User: The target is a bacterial plasmid stabilization system protein, and the binder is an antibody Fv.

Target sequence: MKVIFLKSFLSDIKKVKDKGLKSRIKKLILEIEAAKSLEEITGVKKMRGYSIAYRIRMGDYRLGLYKETDCVELARFLKRNDIYKVFPK

Starting design: VH: EVQLVQSGAEVKKPGASVKVSCKASGYDFTFLAFHWVRQAPGQGLEWIGGIFPFIDKAFYRRKFQGRVTMTADTSTSTVYMELSSLRSEDTAVYYCARYDPGRDIAVAYWGQGTLVTVSS VL: DVQVTQSPSSLSASVGDRVTITCRSSQSDDDYHSRYFLSWYLHKPGKAPQLLIYEASNRSSGVPDRFSGSGSGTDFTLTISSLQPEDFATYYCQQHRYLTLTFGQGTKVEIK

Co-folded model of the target and the binder:
């Protein structure tokens, strides 16, 4: 799937300092790009009450995204306790 | 405070390849995106492609796919653009530019340009 | 994929003239959560492109007040309210979405 990086997502991942977590984020992004559909991604869930918003679980973190007709827009990458304060808004 | 310093001018024959370097200094290279743009004599600005070192991913304009390779060396904070199968119409000034996707709204920082001349 | 078309491709003007350049994109910047940026650049031979306007209407640092940008969606305008000698150059609109850039073909502003 074509991947689009929103400014908020890139700002979120820039704050990550742990090398192991950075590597897992890179792997997940590449997995999303290679996938034919979101349902192929482990830990994906559609957000209740939203038509195109999804999140992917990564340990204590969540990757928030929007599924468009021809692409996936990566929106946020924050801890579980923080992401639902700002995504999907 | 980011400076982009490009390699020097090159003269090439048709069918050869050229590799232009762009060294970024002054901050964290990994989370920058880099673009390559050229201008041939009498022509407009033309985007060739870009690279995002964090995911080791290059994106090329379709016109250049198959002839261009962009790479990054994080240990030296340098990006490269290699253009193969050169033709006379590839004669141009080649610019690198940087973009911090988490901070910048527009591409405002450019290298000094590298003249590539393709002639027999 | 995105096409960006400028009009006119060239114009002749005198110092003091008001100059208007238009830019049309094949893809709208009004998408709710997509980030399109429409920018204007000034380019002179032998120099790197200079950012004038970003996000359609915001002047870059150090850009004089005579430069203004407007528009949204698919249609955008750069205006120079009173042309100065240093403004004779080629002007480009540029749209970018994530890591892709698209330039218009340019508008050459020449002395009359």
């Amino acid at each position: 799937m074509k991947v689009i990086f929103l400014k908020s997502f890139l700002s979120d991942i820039k704050k990550v300092k742990d090398k192991g977590l950075k590597s897992r984020i890179k792997k997940l992004i590449l997995e999303i790009e290679a996938a034919k559909s979101l349902e192929e991604i482990t830990g994906v869930k559609k957000m209740r009450g939203y038509s195109i918003a999804y999140r992917i679980r990564m340990g204590d973190y969540r990757l928030g995204l929007y599924k468009e007709t021809d692409c996936v827009e990566l929106a946020r990458f924050l801890k579980r306790n923080d992401i639902y304060k700002v995504f999907p808004k | 405070e980011v400076q982009l310093v490009q390699s020097g001018a090159e003269v090439k024959k048709p069918g050869a390849s050229v590799k232009v370097s762009c060294k970024a200094s002054g901050y964290d290279f990994t989370f920058l995106a880099f673009h390559w743009v050229r201008q041939a004599p009498g022509q407009g600005l033309e985007w060739i492609g870009g690279i995002f070192p964090f995911i080791d991913k290059a994106f090329y304009r379709r016109k250049f796919q198959g002839r261009v390779t962009m790479t990054a060396d994080t240990s030296t904070s340098t990006v490269y653009m290699e253009l193969s199968s050169l033709r006379s119409e590839d004669t141009a000034v080649y610019y690198c530019a940087r973009y911090d996707p988490g901070r910048d709204i527009a591409v405002a920082y450019w290298g000094q340009g590298t003249l590539v001349t393709v002639s027999s | 994929d995105v096409q960006v078309t400028q009009s006119p491709s060239s114009l002749s003007a005198s110092v003091g003239d008001r100059v208007t350049i238009t830019c049309r994109s094949s893809q709208s910047d009004d998408d709710y959560h997509s980030r399109y940026f429409l920018s204007w650049y000034l380019h002179k031979p032998g120099k790197a492109p200079q950012l004038l306007i970003y996000e359609a209407s915001n002047r870059s640092s150090g850009v004089p007040d005579r430069f203004s940008g407007s528009g949204s969606g698919t249609d955008f305008t750069l205006t120079i309210s009173s042309l100065q000698p240093e403004d004779f150059a080629t002007y480009y609109c540029q749209q970018h979405r994530y890591l892709t850039l698209t330039f218009g073909q340019g508008t050459k502003v020449e002395i009359k």

What is the site like?

Reply: It spans helices and neighboring strands and loops, with hydrophobic residues such as F5, L10, I13 and I29 alongside charged ones such as K14, K22, E33 and E73. Binder residues are marked HC (heavy chain) or LC (light chain), numbered sequentially along each chain. All structures and binding effects here are computed predictions, not measurements.

User: What does HC T30->E + LC Y98->F do?

Reply: The pair is expected to help. In CDR-H1, threonine has no stable contact, whereas glutamate forms a salt bridge with target K22. In CDR-L3, the ring loses its hydroxyl, stays against target F5 and trades I4 for L10. Either substitution could supply the gain, and both enter the parent sequence, the best design so far.

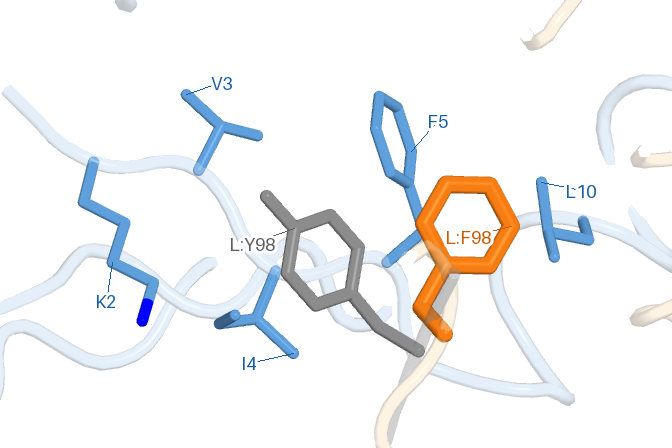
LC Y98->F, with the old side chain gray, the new one orange, and target residues including I4, F5 and L10 blue. In every panel, a dashed line is a polar contact in that particular model; the text counts only contacts that most of the models share.

User: What about LC H33->D?

Reply: This is predicted to be strongly deleterious. The CDR-L1 histidine rests against target Y66, and the variant cannot be placed reliably. A short, charged aspartate may be a poor replacement for a ring beside tyrosine. The parent sequence stands.

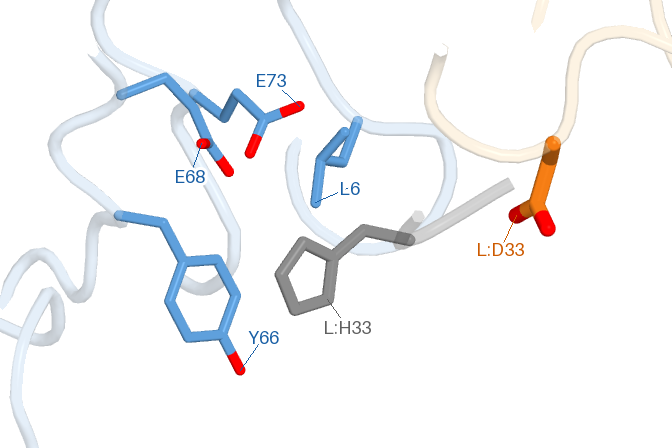
LC H33->D overlaid on the parent pose, near target L6, Y66, E68 and E73.

User: And HC F31->P + HC D100->T?

Reply: Together they are expected to hurt badly. In the parent, HC F31 lies against target I13, K14 and K22, while HC D100 in CDR-H3 pairs with K14's charge. Both ring and acid disappear, but without a dependable model of the complex, their effects remain unclear.

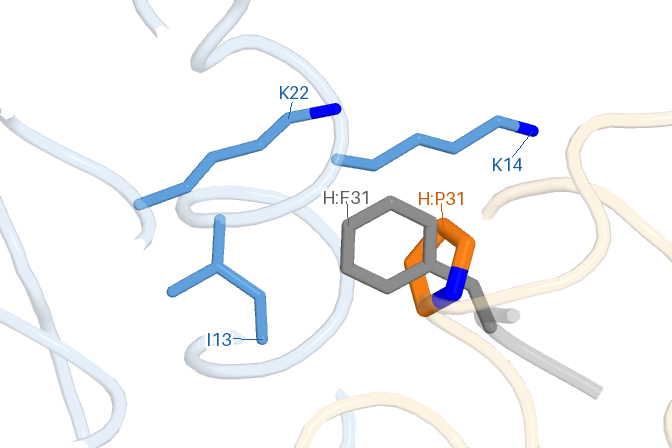
HC F31->P beside target I13, K14 and K22.

User: How does HC D56->L + HC D100->G fare?

Reply: It is predicted to diminish binding sharply. HC D56 in CDR-H2 only grazes target K26, and glycine cannot reproduce the HC D100 salt bridge to target K14. No convincing pose emerges, and neither substitution can be blamed alone.

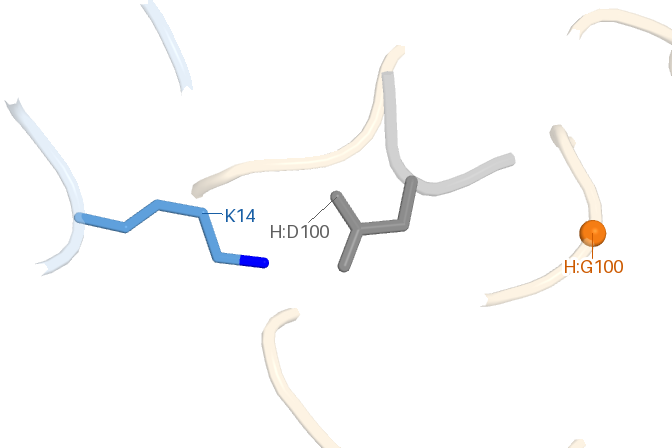
HC D100->G overlaid on the parent pose, with target K14.

User: What happens with LC F98->R?

Reply: Arginine is expected to hurt. It keeps contact with target F5 but loses L10, suggesting that this hydrophobic patch suits an aromatic ring better than a flexible, charged chain.

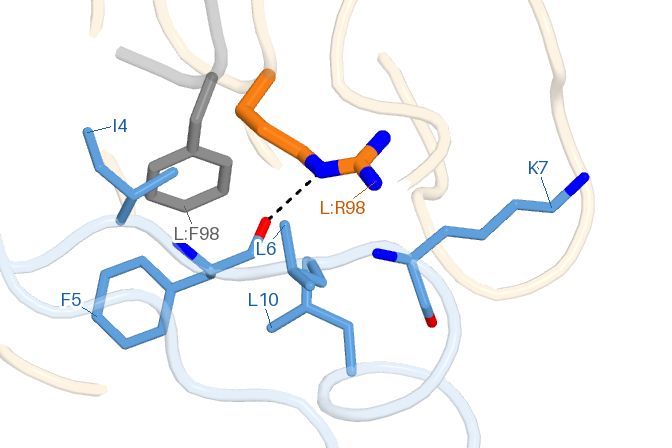
LC F98->R with target residues including F5 and L10.

User: And HC P101->Y + LC H33->V?

Reply: The prediction is strongly deleterious, with no trustworthy placement. The parent's CDR-H3 proline touches target L10, and its histidine touches target Y66. Added bulk at the first position or a lost ring at the second could be responsible.

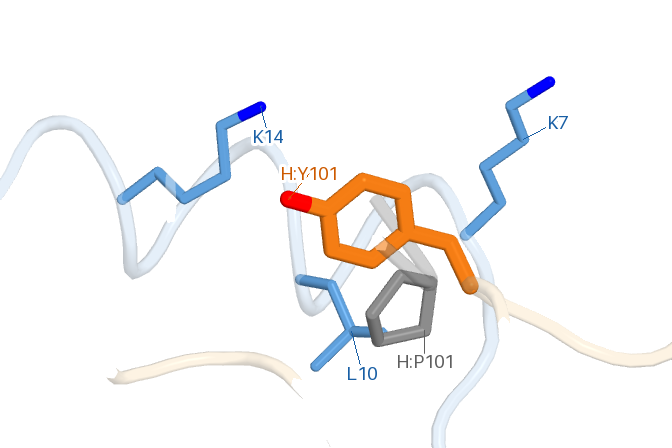
HC P101->Y near target K7, L10 and K14.

User: What does HC F52->M do?

Reply: It is predicted to diminish binding. This CDR-H2 phenylalanine meets target F5 and L10, while methionine retains only L10. Hydrophobicity alone seems insufficient; the broad ring probably helps span the patch.

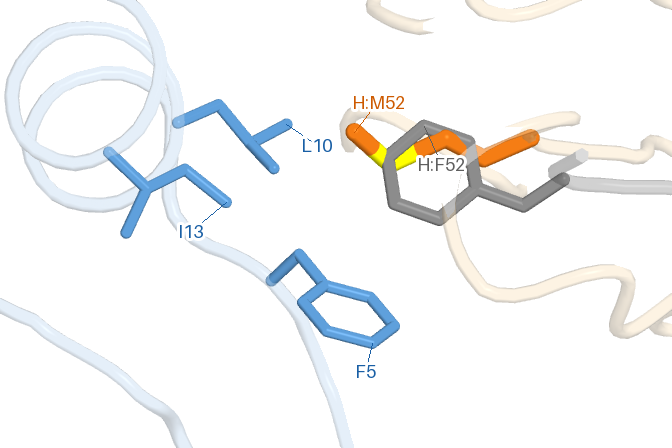
HC F52->M with target F5, L10 and I13.

User: How about HC F31->Y + LC Y36->N?

Reply: This variant is predicted to be neutral. HC Y31 keeps target I13 and K14 but loses K22, while HC F54 gains target I29. LC position 36 has no persistent contact either way. Another aromatic appears tolerable at HC 31, but neither substitution is carried forward.

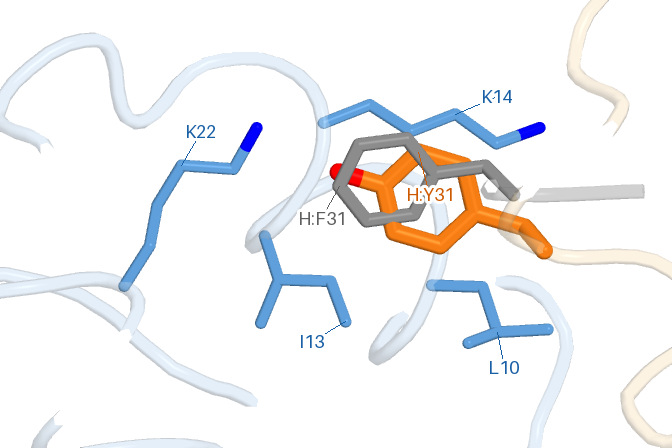
HC F31->Y among target L10, I13, K14 and K22.

User: And HC E30->A + HC D104->N?

Reply: These are expected to hurt. Alanine removes the salt bridge to target K22, and asparagine loses the CDR-H3 aspartate's faint contact with target K7. The binder also shifts, separating LC H33 from target Y66, so the cost may be spread across the interface.

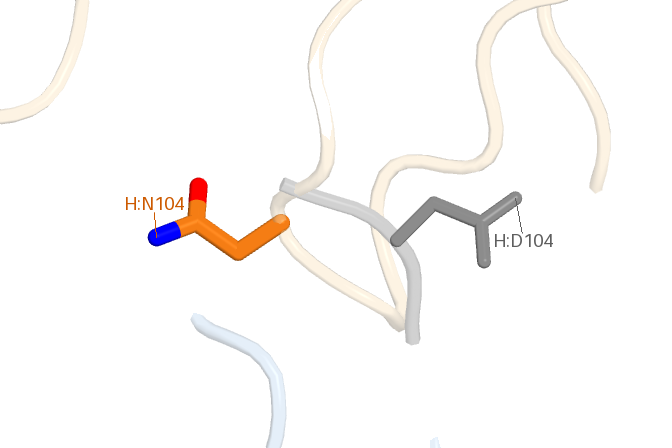
HC D104->N, with the parent overlaid on the new pose and no target residue close enough to show.

User: What about HC P101->L?

Reply: Binding is predicted to diminish greatly, and the complex has no reliable arrangement. Leucine is hydrophobic too, so proline's compact shape against target L10, or its restraint of the backbone, may be what matters.

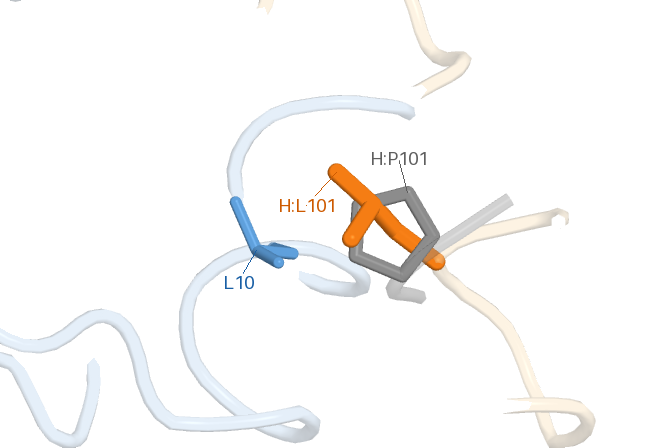
HC P101->L overlaid on the parent pose, beside target L10.

User: How does HC I55->Q fare?

Reply: It is expected to hurt severely. The CDR-H2 isoleucine nestles against target F5, K26 and I29. Glutamine's placement is uncertain, but its polar amide plausibly suits this largely nonpolar surface poorly.

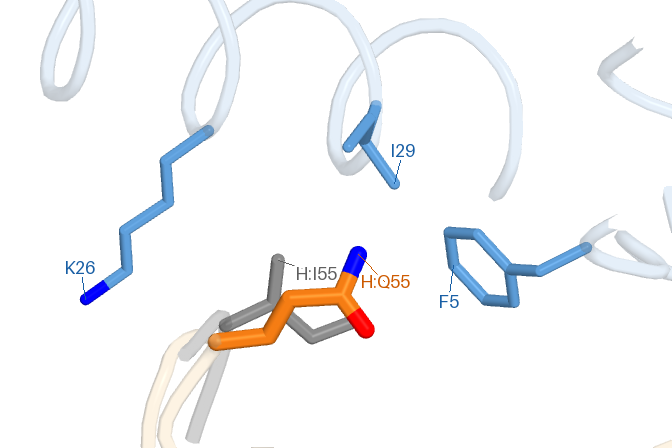
HC I55->Q overlaid on the parent pose, with target F5, K26 and I29.

User: And HC E30->D?

Reply: This is predicted to be deleterious. The charge is unchanged, yet the salt bridge to target K22 disappears, probably because aspartate is shorter. New contacts, HC F52 with target I13 and an LC E55 salt bridge with target K7, do not compensate.

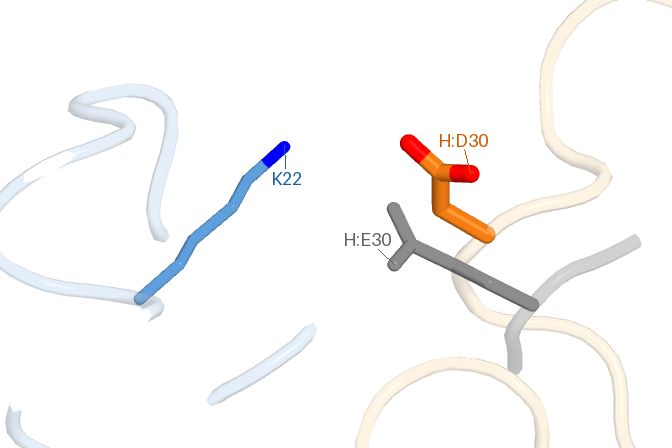
HC E30->D with target K22.

User: What does LC F98->I do?

Reply: Isoleucine is predicted to diminish binding. It retains target F5 and L10 and adds L6 and K7. Elsewhere, HC F59 meets target F5, LC F37 meets target K7, and LC R35 pairs with target E68. These gains do not explain the result: a longer contact list need not mean a better design.

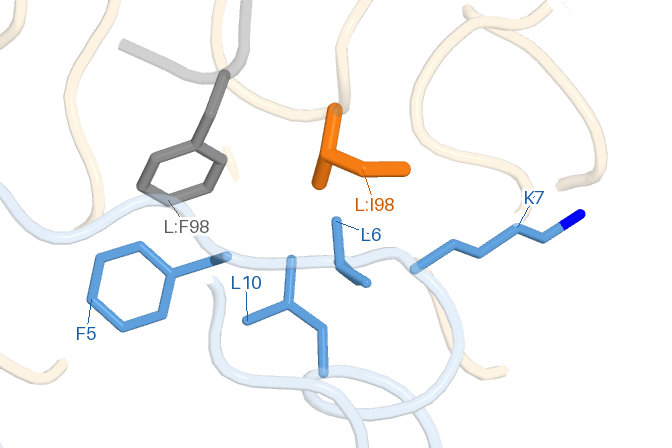
LC F98->I among target F5, L6, K7 and L10.

User: What about HC D104->S?

Reply: Serine is expected to hurt. Only a glancing contact with target K7 is lost, which explains little. The aspartate might offer longer-range attraction to this lysine-rich surface or support its own loop.

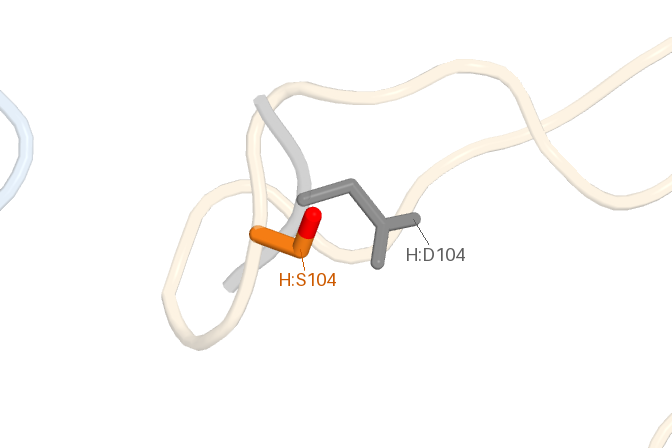
HC D104->S, with no target residue near enough to draw.

User: And HC D104->Q + LC R35->K?

Reply: The combination is predicted to be deleterious. Glutamine loses the light touch on target K7. Lysine, though still positive, keeps neither the CDR-L1 arginine's contact with target L6 nor its salt bridge to E73. The pose moves: HC F31 leaves target K22, LC H33 leaves target Y66, and LC R97 approaches the like charge of target K2.

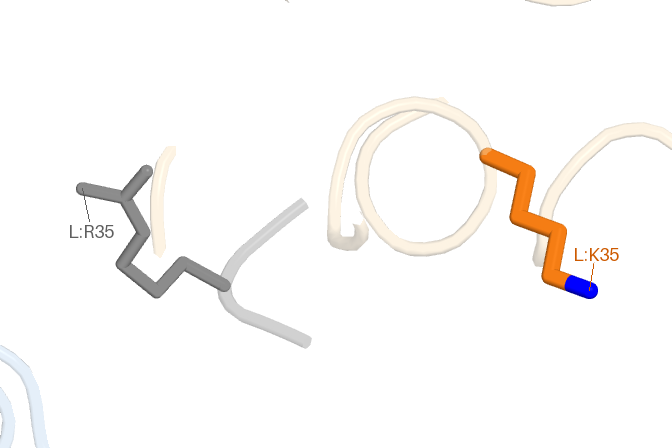
LC R35->K, with the parent overlaid on the new pose and no target residue in drawing range.

User: How about HC R103->Y + LC H33->D?

Reply: This pair is expected to hurt. The CDR-H3 arginine skims target K7 and the histidine meets target Y66, whereas neither replacement holds a contact. The penalty is milder than for LC H33->D alone, for reasons the contacts do not reveal.

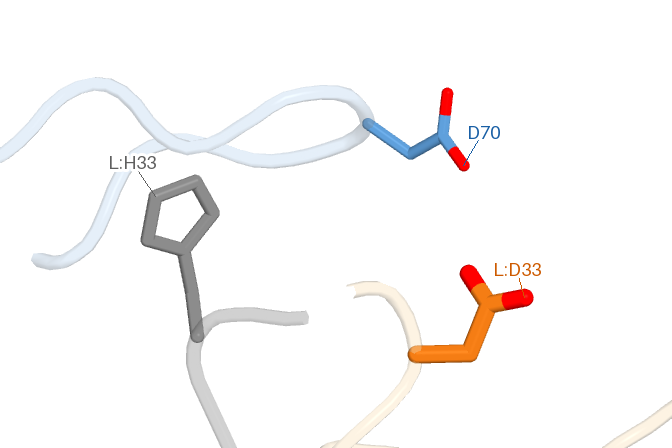
LC H33->D near target D70, with the parent overlaid on the new pose.

User: What happens with HC G102->W?

Reply: Tryptophan is predicted to boost binding greatly. Glycine in CDR-H3 only brushes target K7 and L10, while tryptophan lies against K7, L10, S11 and K14 and hydrogen-bonds to S11. Its large ring probably fills unused space along the helix. LC Y32 also gains target E73, and LC L99 gains target F5.

These gains apparently outweigh the lost contacts of HC F31 with target K22 and HC I55 with target F5, and the broken salt bridge from HC D100 to target K14. This variant becomes the parent sequence.

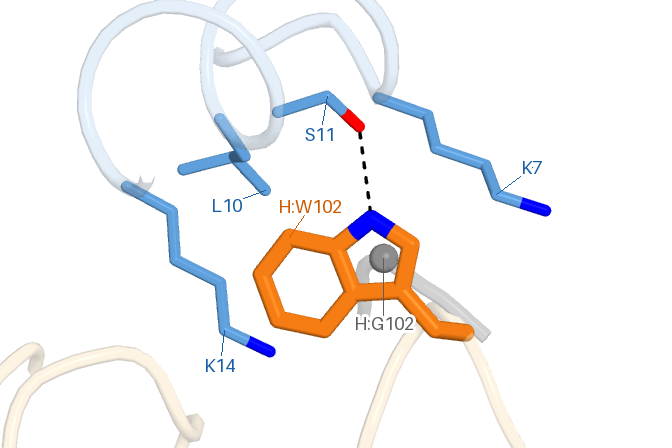
HC G102->W with target K7, L10, S11 and K14, the earlier parent overlaid on the new pose.

User: And HC F52->Q + LC Y32->S?

Reply: They are predicted to be strongly deleterious. In the parent, HC F52 covers target F5 and L10, while LC Y32 in CDR-L1 lies along target E68, C71 and E73 and hydrogen-bonds to D70. The variant has no credible pose, and losing either ring could account for that. Neither substitution is kept.

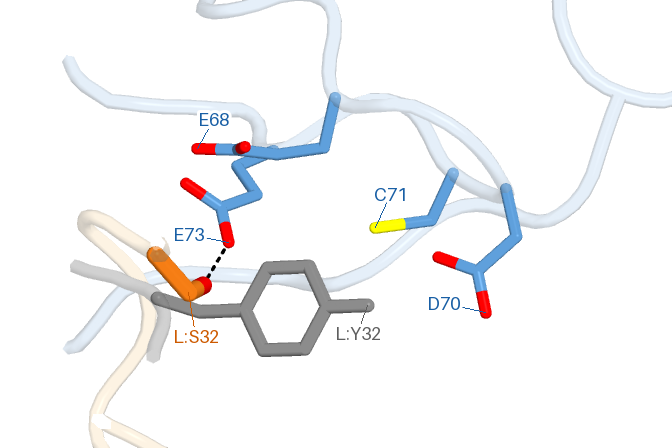
LC Y32->S beside target E68, D70, C71 and E73.

User: Which design is best overall?

Reply: The one carrying HC T30->E + HC G102->W + LC Y98->F, which is predicted to bind far better than the start.

Final design: VH: EVQLVQSGAEVKKPGASVKVSCKASGYDFEFLAFHWVRQAPGQGLEWIGGIFPFIDKAFYRRKFQGRVTMTADTSTSTVYMELSSLRSEDTAVYYCARYDPWRDIAVAYWGQGTLVTVSS VL: DVQVTQSPSSLSASVGDRVTITCRSSQSDDDYHSRYFLSWYLHKPGKAPQLLIYEASNRSSGVPDRFSGSGSGTDFTLTISSLQPEDFATYYCQQHRFLTLTFGQGTKVEIK

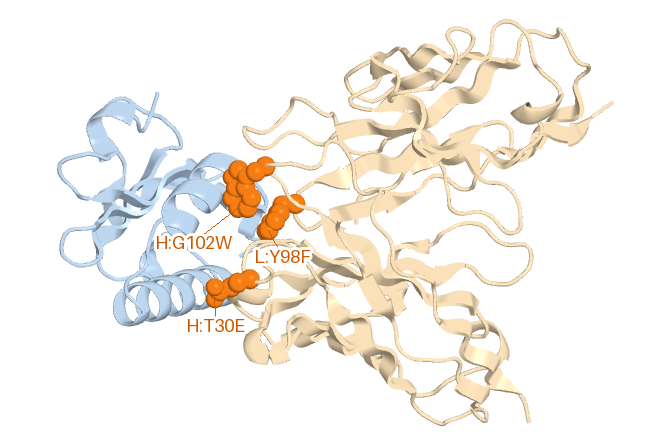
The final complex, with the target pale blue, the binder pale orange and side chains that differ from the start as orange spheres.

User: What does this target want from a binder?

Reply: The predictions favor aromatic coverage of its exposed patch: HC W102 along the helix from target K7 to K14, HC F52 and LC F98 over target F5 and L10, and HC F31 and HC F54 around target I13. They also favor nonpolar HC I55 beside target I29 and proline at HC 101.

Around that core, the modelled salt bridges join HC E30 to target K22, where glutamate's length appears important, HC D28 to target K14, and HC K57 to target E33; the latter two are not probed by substitution. LC Y32 and LC H33 supply rings and hydrogen bonds to the target region from Y66 to E73.

The predictions argue against glutamine at HC 55, leucine at HC 101, aspartate at LC 33, and replacing HC D104 or the rings at HC 52 and LC 98. Preserving charge or hydrophobicity is not enough in these models, where reach and shape also appear to count.